Researcher: What does the surface under this nanobody look like? The target is the UPF0235 protein CMN55_05465 from Sneathiella, possibly one domain of it.

Modeller: It is mostly small and greasy: alanines, a phenylalanine and leucines on neighbouring strands, beside a loop of glycine and alanines. Charge sits around that patch, notably a glutamate, a lysine and an arginine. All three CDRs reach it, and the framework adds a little at the edge.

Researcher: Here are the two chains, each numbered sequentially from its first residue.
Target: MTLPVRRGAAGAFLDIRLTPGAAQNRIEEIFMDGDGRVRLKVKVTAIPEKGKANEALVKLLAKSLKCGKGRIEVAAGKLDRNKTVLVLGDPAETEIDIKKWLETV
Starting nanobody: QVQLVESGGGLVRTGGSLRLSCAASGSNANIVIAKWYRQAPGLQREWIATIYSQGRVEYASSVEGRFTGSRENEETVYLYLNNLEPEDTAVYYCEVLIFEENRFYWGQGTQVTVSS

Backbone model:
């Protein structure tokens, strides 16, 4: 099974499909998008205005990963629903940690 | 090909101000994280600020309150140097993580000289 995580130079990248304005904040399933890329589906209640949805995404991921918000950056897709998040840390360790975390969501 | 260009250094009197610029150029050159460093002659390179992807900035205590980092857009960041003192004289460098290349790039540095 392909996972939406890959090693980066400063940590690990996590590919996200974000749905803002949802009924509740939830980390949902992994799915294959129409472009063949695997993404983690995430819903946030925040509206998609002035970075509010991105802030909510970072907060939700940090809470679930049990890490500080300062470790999580929106690396690509800041204005898109399809985003790439960078989780800062040792690249190899962080990739492994996220793969393990994906088993629990 | 990504190229990183630093600019804005120069000679300024004590109490003066400068704006340093760090710009990535090339096809699809998006800065995820930008870090500013400085190195005075005979001293170790010192981290002074980190500008994050969403515009948040962390500062070293030595410059907090006097220096302000900002992100102009995906390709350019600034460092505003205010109330400069002779001790701020150094070569200032930026180090940036470029998303598309998944690697860090260093600039060649820009000299800041503060006269008394």
């Amino acid at each position: 099974m392909t996972l939406p995580v890959r090693r980066g130079a400063a940590g690990a990248f996590l590919d996200i499909r974000l749905t803002p304005g949802a009924a509740q904040n939830r980390i949902e399933e992994i799915f294959m998008d129409g472009d063949g890329r695997v993404r983690l589906k995430v819903k946030v209640t925040a509206i998609p205005e002035k970075g509010k949805a991105n802030e909510a995404l970072v907060k939700l991921l940090a809470k679930s990963l049990k890490c500080g918000k300062g470790r999580i950056e929106v690396a690509a897709g800041k204005l898109d629903r399809n985003k790439t998040v960078l989780v800062l840390g040792d690249p190899a360790e962080t990739e492994i940690d996220i793969k393990k975390w994906l088993e629990t969501v | 090909q990504v190229q990183l260009v630093e600019s804005g250094g120069g000679l300024v009197r004590t109490g003066g101000s400068l704006r340093l610029s760090c710009a990535a150029s090339g096809s699809n050159a998006n800065i995820v994280i930008a870090k500013w460093y400085r190195q005075a002659p005979g001293l170790q390179r010192e981290w002074i600020a980190t500008i994050y992807s969403q515009g948040r900035v962390e500062y070293a205590s030595s410059v907090e309150g006097r220096f302000t980092g900002s992100r102009e857009n995906e390709e350019t960041v600034y460092l505003y140097l205010n109330n400069l003192e002779p001790e701020d004289t150094a070569v200032y460098y930026c180090e940036v993580l470029i998303f598309e290349e998944n690697r860090f790039y260093w600039g060649q540095g820009t000299q800041v000289t503060v006269s008394s």

Modeller: One caution first. The structures are modelled, and every verdict on binding is computed too, from how a structure prediction model rated the interface; nothing here is a laboratory measurement.

Researcher: Start in CDR2, with S to R at position 53. Does this replacement make the binder stickier to the target?

Modeller: No, it is predicted to be less sticky, so the starting sequence remains the template. S53 is small and well connected: its backbone hydrogen-bonds to the target's E73 and K78, and its side chain to E73 and to the backbone of V74. With R53 the whole binder is modelled in a different pose, where the arginine meets the target's L102, E103 and V105 instead. Probably the long, charged side chain doesn't fit where serine did.

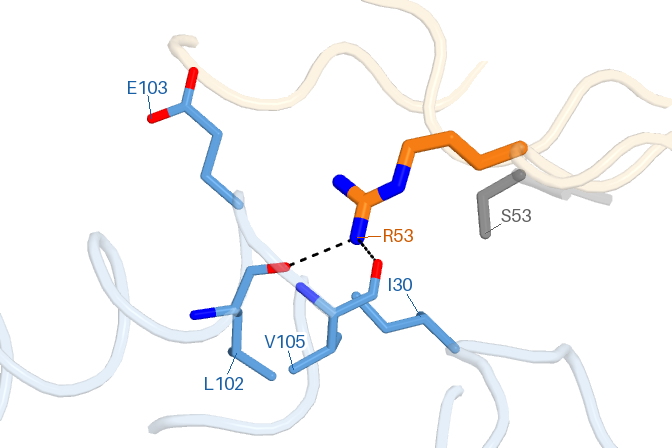
S to R at position 53, with the old binder laid onto the new pose: old side chain gray, new one orange, and the target's I30, L102, E103 and V105 blue. These views use one predicted model apiece and draw its polar contacts as dashes; the text counts only contacts that most of the models share.

Researcher: Now CDR3, F to D at position 99. What is your best estimate: stronger, weaker or preserved binding?

Modeller: Much weaker, by this estimate, and the template stays as it was. F99 lies against the target's F13, A75, A76 and T84, a largely greasy surface. With D99 the model doesn't settle on any reliable placement of the binder, so there are no new contacts to read. The likely reason is that a small, charged side chain can't replace a large aromatic one there.

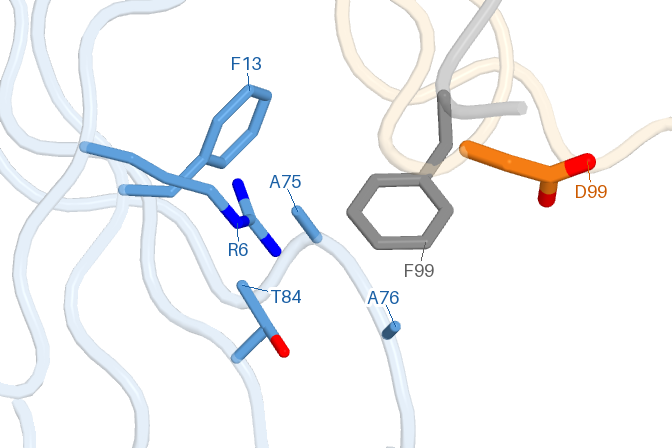
F to D at position 99, with the target's R6, F13, A75, A76 and T84.

Researcher: Also in CDR3, N to D at position 102. What affinity change is expected?

Modeller: An increase is predicted, and D102 joins the template. N102 touches the target's G8, A9 and F13, and its side chain hydrogen-bonds to the backbone of A9. D102 keeps every one of those contacts. Elsewhere, the binder's R56 gains a salt bridge with the target's E73. The new negative charge may itself help, since the target has arginines nearby, but the contacts at this position don't show it.

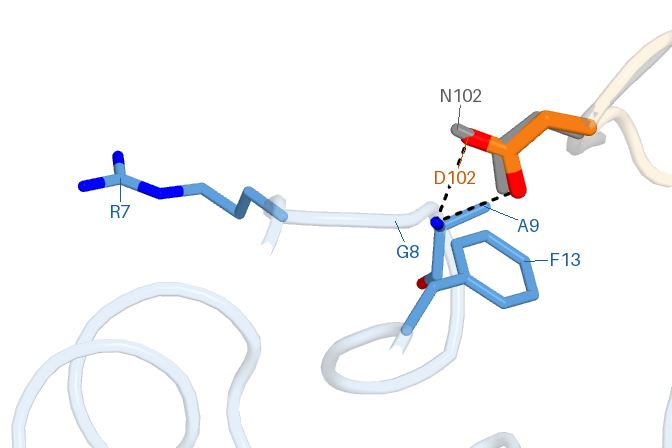
N to D at position 102, with the target's R7, G8, A9 and F13.

Researcher: With D102 in place, take Y to H at position 52, in CDR2. Is that design stickier?

Modeller: Yes, it is predicted to be stickier, so H52 is carried forward as well. Y52 only rests against the target's E73. H52 still does, and adds a hydrogen bond to it. Around it, V32 now touches E73 and S53 touches V74, while the salt bridge between R56 and E73 disappears. A polar ring beside an acidic residue is a plausible source of the gain, though the neighbouring shifts may contribute.

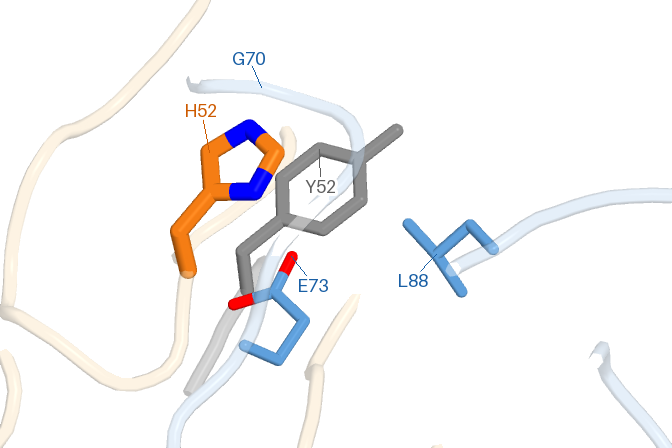
Y to H at position 52, with the target's G70, E73 and L88.

Researcher: The template now has D102 and H52. In CDR1, V to T at position 32: strengthens, weakens or preserves binding?

Modeller: Preserves it, by this estimate, and the template doesn't change. V32 sits against the target's E73 and A75, and T32 touches the same two residues. The two side chains are close in size, which probably explains why exchanging a greasy group for a hydroxyl matters so little here.

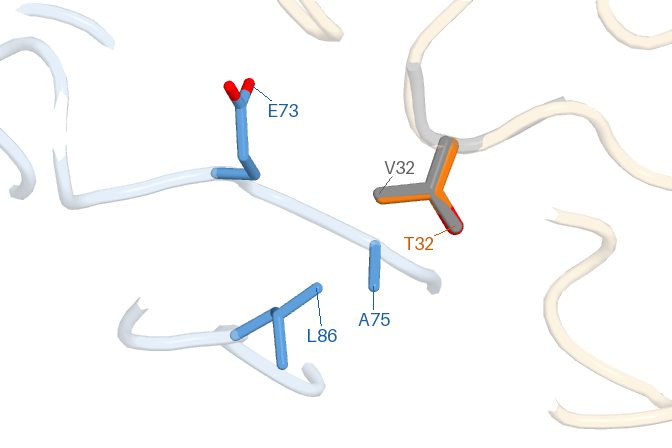
V to T at position 32, with the target's E73, A75 and L86.

Researcher: Back to position 102, this time D to T. What is the expected affinity change?

Modeller: A large decrease is predicted, so D102 stays in the template. The aspartate's contacts with G8, A9 and F13, and its hydrogen bond to the backbone of A9, have no counterpart, because the model finds no dependable pose for the T102 design. Threonine is polar and compact but has no charge, and that may be what is missing.

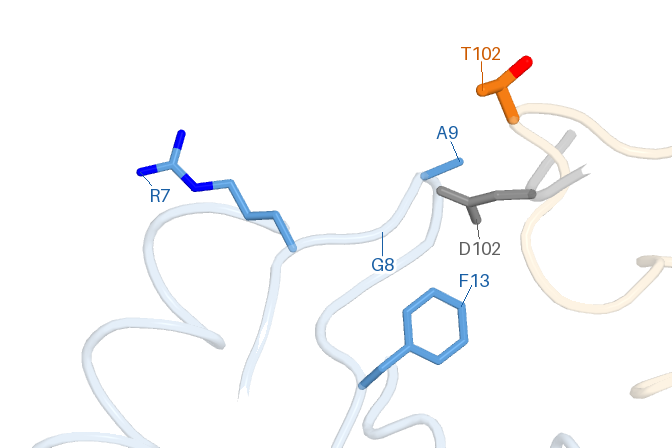
D to T at position 102, with the target's R7, G8, A9 and F13.

Researcher: In CDR1, what about I to K at position 31? Is the binder stickier with it?

Modeller: No, the prediction is a less sticky binder, and the template is kept. I31 is at the margin, only grazing the target's K78. K31 makes no lasting contact with the target at all. A second positive charge in the neighbourhood of a target lysine is unlikely to be welcome, which may account for the loss.

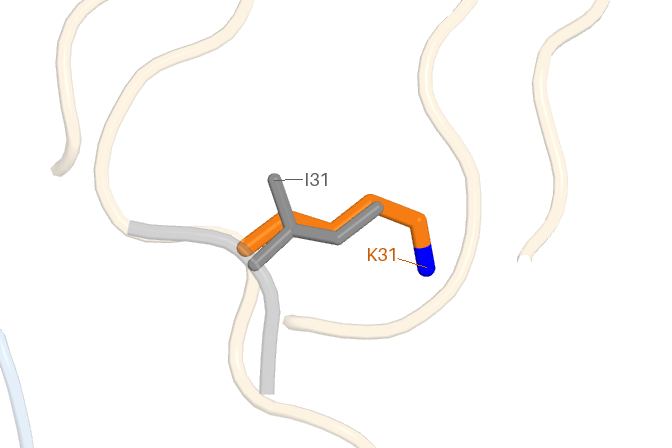
I to K at position 31, where no target residue is close enough to be drawn.

Researcher: L to I at position 97, at the start of CDR3, is a subtle replacement. Your best estimate of its effect?

Modeller: It weakens binding, by this estimate, and L97 stays. The leucine lightly brushes the target's A10 and L86. I97 sits more firmly against A10 but no longer registers a contact with L86. The side chains are equally greasy and equal in size, differing only in where they branch, and these contacts don't really explain the result.

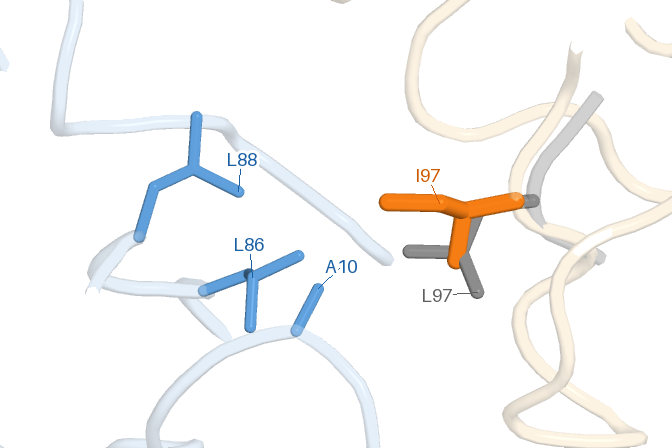
L to I at position 97, with the target's A10, L86 and L88.

Researcher: At position 102, D to E keeps the charge and lengthens the side chain. What change in affinity is expected?

Modeller: A large decrease, according to the prediction, so the template is unchanged. E102 does form a salt bridge with the target's R6 and still touches F13. But it gives up G8 and A9, including the hydrogen bond to the backbone of A9. Elsewhere, F99 loses its contact with T84, while the binder's Q54 gains one with the target's N54. The extra length seems to cost more than the salt bridge returns.

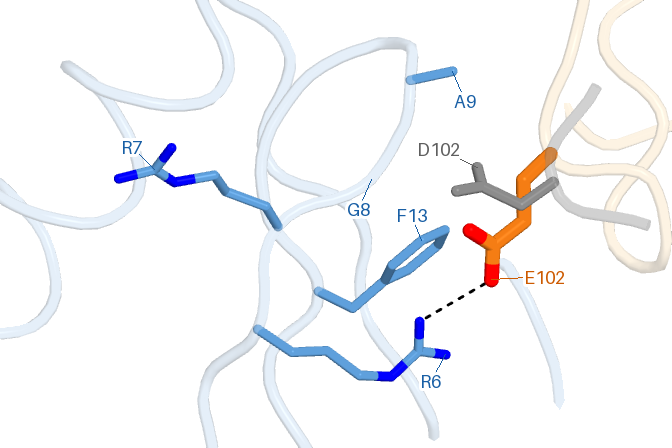
D to E at position 102, with the target's R6, R7, G8, A9 and F13.

Researcher: F to Y at position 99 keeps the aromatic ring and adds a hydroxyl. Does that make a stickier design?

Modeller: About equally sticky, by prediction, and F99 remains in the template. Y99 holds on to F13, A75, A76 and T84, and gains a hydrogen bond to the target's R6. The ring appears to do most of the work, with the additional bond bringing no visible benefit.

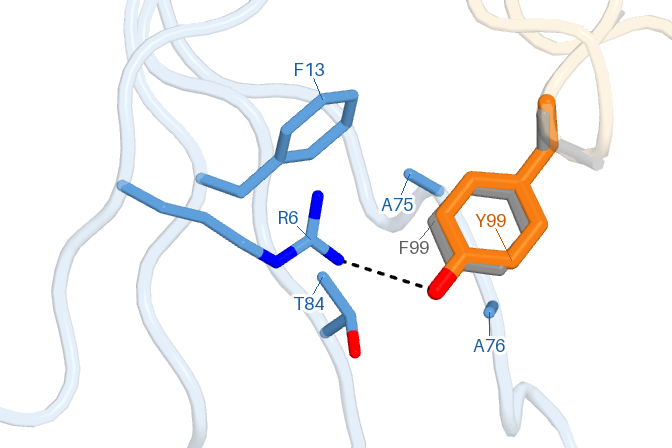
F to Y at position 99, with the target's R6, F13, A75, A76 and T84.

Researcher: And D to N at position 102, which puts back the starting residue now that H52 is present?

Modeller: It weakens binding, by this estimate, and D102 is retained. The listed contacts are identical: G8, A9 and F13, plus the hydrogen bond to the backbone of A9. What differs is the charge, so this suggests the negative charge itself is useful, even though no contact shows how.

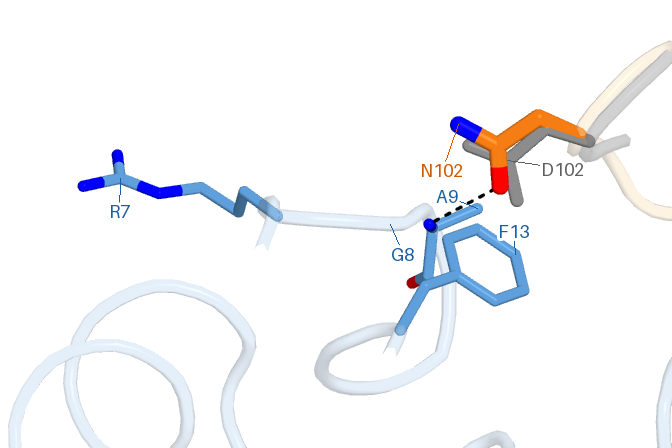
D to N at position 102, with the target's R7, G8, A9 and F13.

Researcher: What affinity change goes with D to M at position 102, a longer and greasy side chain?

Modeller: A large decrease is expected, and the template stands. Again the model can't place the binder reliably, so the contacts of D102 have nothing to be compared with. Methionine offers neither the charge nor the hydrogen bond, a likely reason for the failure.

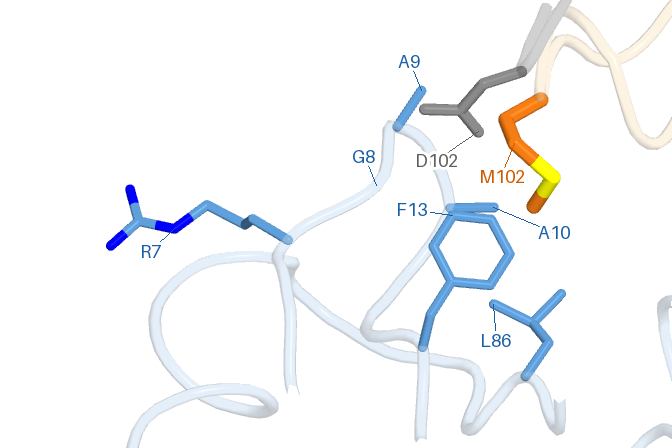
D to M at position 102, with the target's R7, G8, A9, A10, F13 and L86.

Researcher: Over to CDR2, with R to T at position 56. Is the binder stickier?

Modeller: No real difference is predicted, and R56 stays in the template. In this template the arginine merely skims the target's G70, and T56 makes no steady contact. With so little contact to begin with, there is little to lose by shortening the side chain.

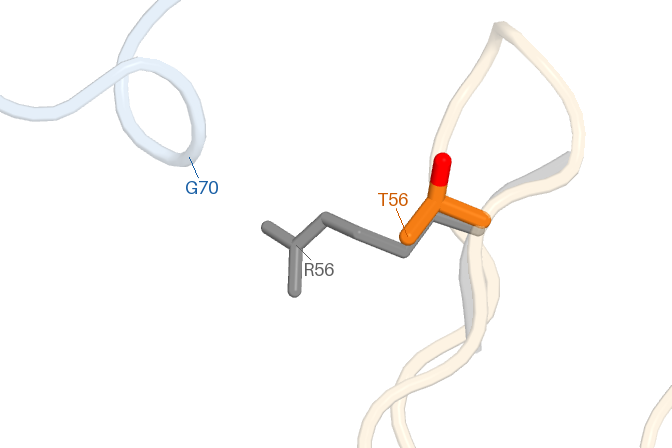
R to T at position 56, with the target's G70.

Researcher: Two positions earlier, Q to L at position 54. Does it strengthen, weaken or preserve binding?

Modeller: It strengthens binding, by this estimate, and L54 enters the template. Q54 touches only the target's V74. L54 reaches V74 and also the target's N54, E55 and K78. Leucine is greasy and pays less than glutamine to leave water, so the broader contact is a reasonable explanation.

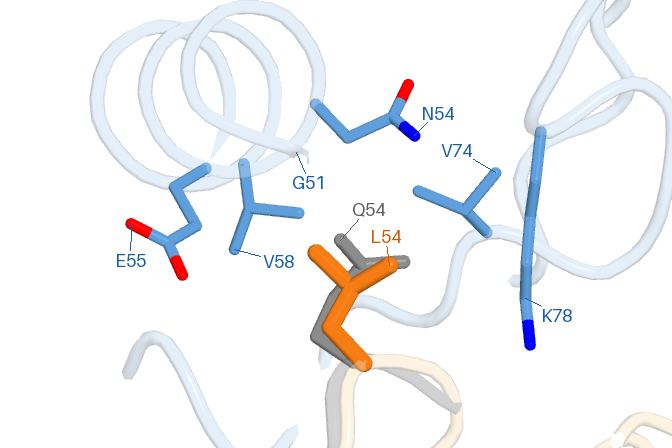
Q to L at position 54, with the target's G51, N54, E55, V58, V74 and K78.

Researcher: The template now has H52, L54 and D102. What is expected from R to D at position 56?

Modeller: No affinity change to speak of is predicted, and the template is kept. R56 lightly touches the target's K69 and G70, while D56 has no steady contact. Even reversing the charge near a target lysine makes no visible difference, which suggests the side chain is too loosely engaged to matter.

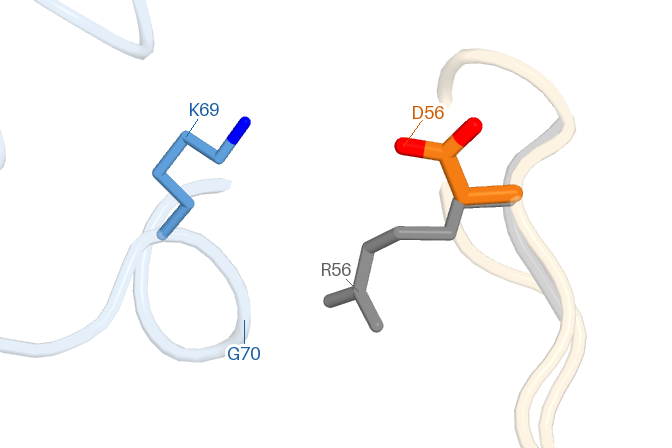
R to D at position 56, with the target's K69 and G70.

Researcher: At position 102, D to L is close to aspartate in size but greasy. Is that design stickier?

Modeller: No, it is predicted to be far less sticky, so D102 holds its place. L102 just grazes A9, losing the contacts with G8 and F13 and the hydrogen bond. Elsewhere the binder gains: N30 hydrogen-bonds to the backbone of A75, and I33 touches E73 and L88. Those additions evidently don't compensate. A greasy side chain can't supply aspartate's charge or hydrogen bond, probably the main problem.

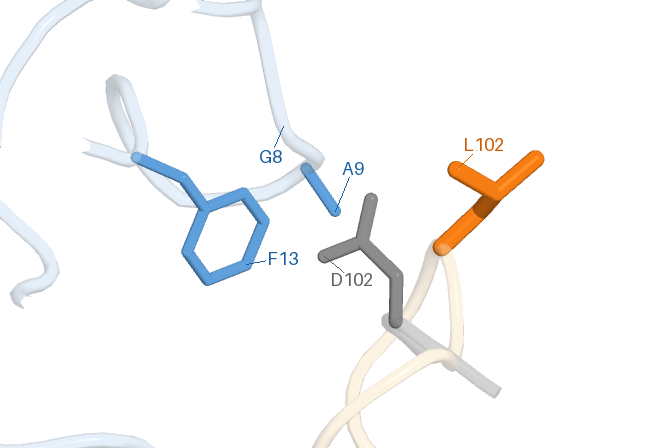
D to L at position 102, with the target's G8, A9 and F13.

Researcher: R to K at position 56 keeps the positive charge. Your best estimate?

Modeller: Binding is preserved, by this estimate, and the template doesn't move. The arginine's light touch on K69 and G70 gives way to no steady contact for K56. As the side chain was hardly engaged, the small effect is unsurprising.

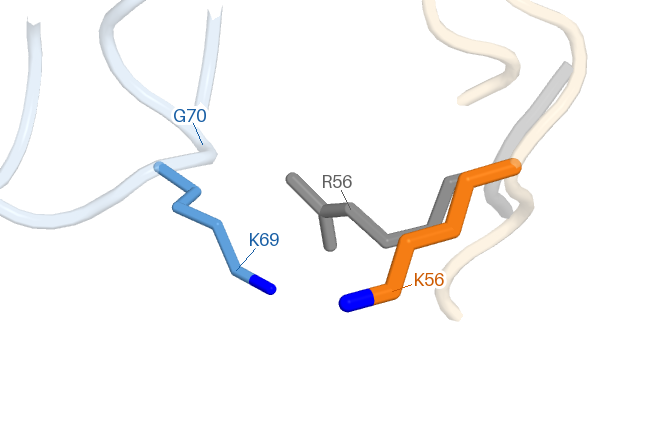
R to K at position 56, with the target's K69 and G70.

Researcher: Now S to R at position 53 on the present template, which differs from the starting sequence at three positions. What affinity change is expected?

Modeller: A large decrease is predicted, and S53 stays. Here R53 remains near the original site: its backbone still bonds to E73, and its side chain hydrogen-bonds to the backbone of A75. But it loses the backbone bond to K78 and the side-chain bonds to E73 and the backbone of V74. It also brings a positive charge close to the target's K78, and the binder's E74 loses some of its contact with that lysine. Bulk and like charge are the probable culprits.

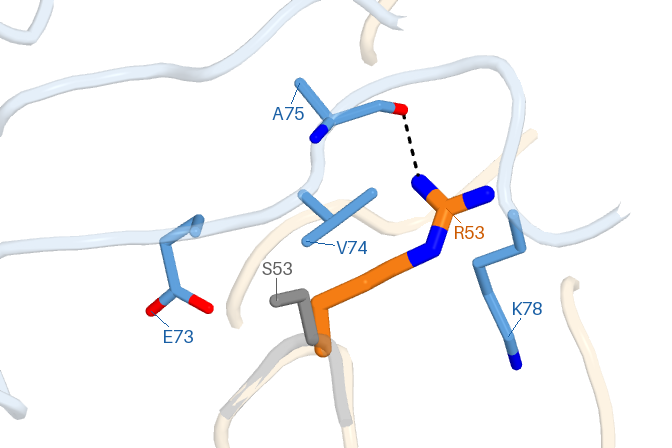
S to R at position 53 on the later template, with the target's E73, V74, A75 and K78.

Researcher: And F to G at position 99, which removes the side chain altogether?

Modeller: It makes the binder less sticky, by prediction, so F99 is kept. G99 only brushes A75, where the phenylalanine covered F13, A75, A76 and T84. N30 gains a hydrogen bond to the backbone of A75 and E100 a contact with A76, but neither makes up the difference. Losing the large greasy surface is the likely cause.

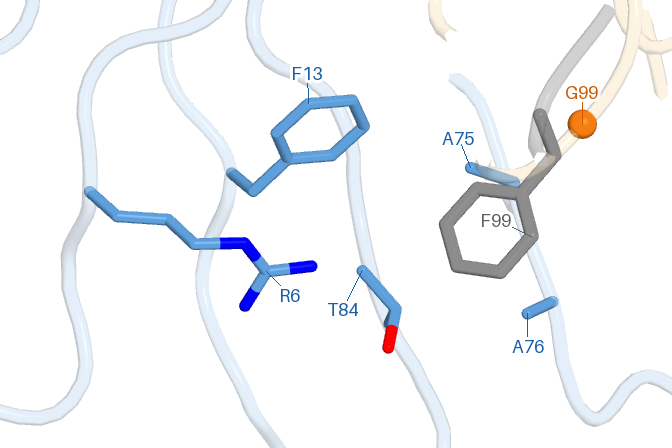
F to G at position 99, with the target's R6, F13, A75, A76 and T84.

Researcher: Which sequence comes out best overall?

Modeller: The template as it now stands, with H52, L54 and D102. It is predicted to bind far better than the starting nanobody, though whether it truly binds is unknown.
Best design: QVQLVESGGGLVRTGGSLRLSCAASGSNANIVIAKWYRQAPGLQREWIATIHSLGRVEYASSVEGRFTGSRENEETVYLYLNNLEPEDTAVYYCEVLIFEEDRFYWGQGTQVTVSS

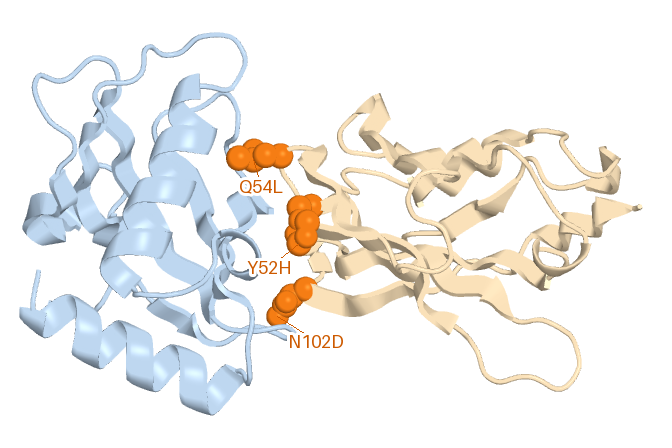
The whole final complex, target pale blue and binder pale orange, with the side chains that differ from the start shown as orange spheres.

Researcher: So what does this target want from a binder?

Modeller: The predictions favor a short, negatively charged side chain at position 102, against the target's G8, A9 and F13. Aspartate beats asparagine in both directions, while glutamate, threonine, methionine and leucine all fare far worse. So neither the charge alone nor the compact size alone is enough.

At position 99 they favor a large aromatic residue over F13, A75, A76 and T84. Phenylalanine and tyrosine are about equal, glycine is worse, and aspartate, tried on the starting sequence, is far worse.

In CDR2, position 53 favors small serine, bonded to E73, V74 and K78; arginine loses on both templates. Position 52 favors histidine over tyrosine beside E73, and position 54 favors leucine over glutamine, each on the strength of a single comparison.

Other positions are more tolerant or less clear. Position 32 accepts valine or threonine, and position 56 accepts arginine, threonine, aspartate or lysine, so effort there is poorly spent. Isoleucine at 31 and leucine at 97 are better kept, though the reason at 97 is obscure. F104 and E74 also touch the target in the final model, but no replacement tests them.

What to avoid is a bulky positive side chain at 53 near K78, a lysine at 31, and anything at 102 that gives up either the charge or the short reach. A new contact is no guarantee either: the salt bridge from E102 and the hydrogen bond from Y99 bring no predicted gain.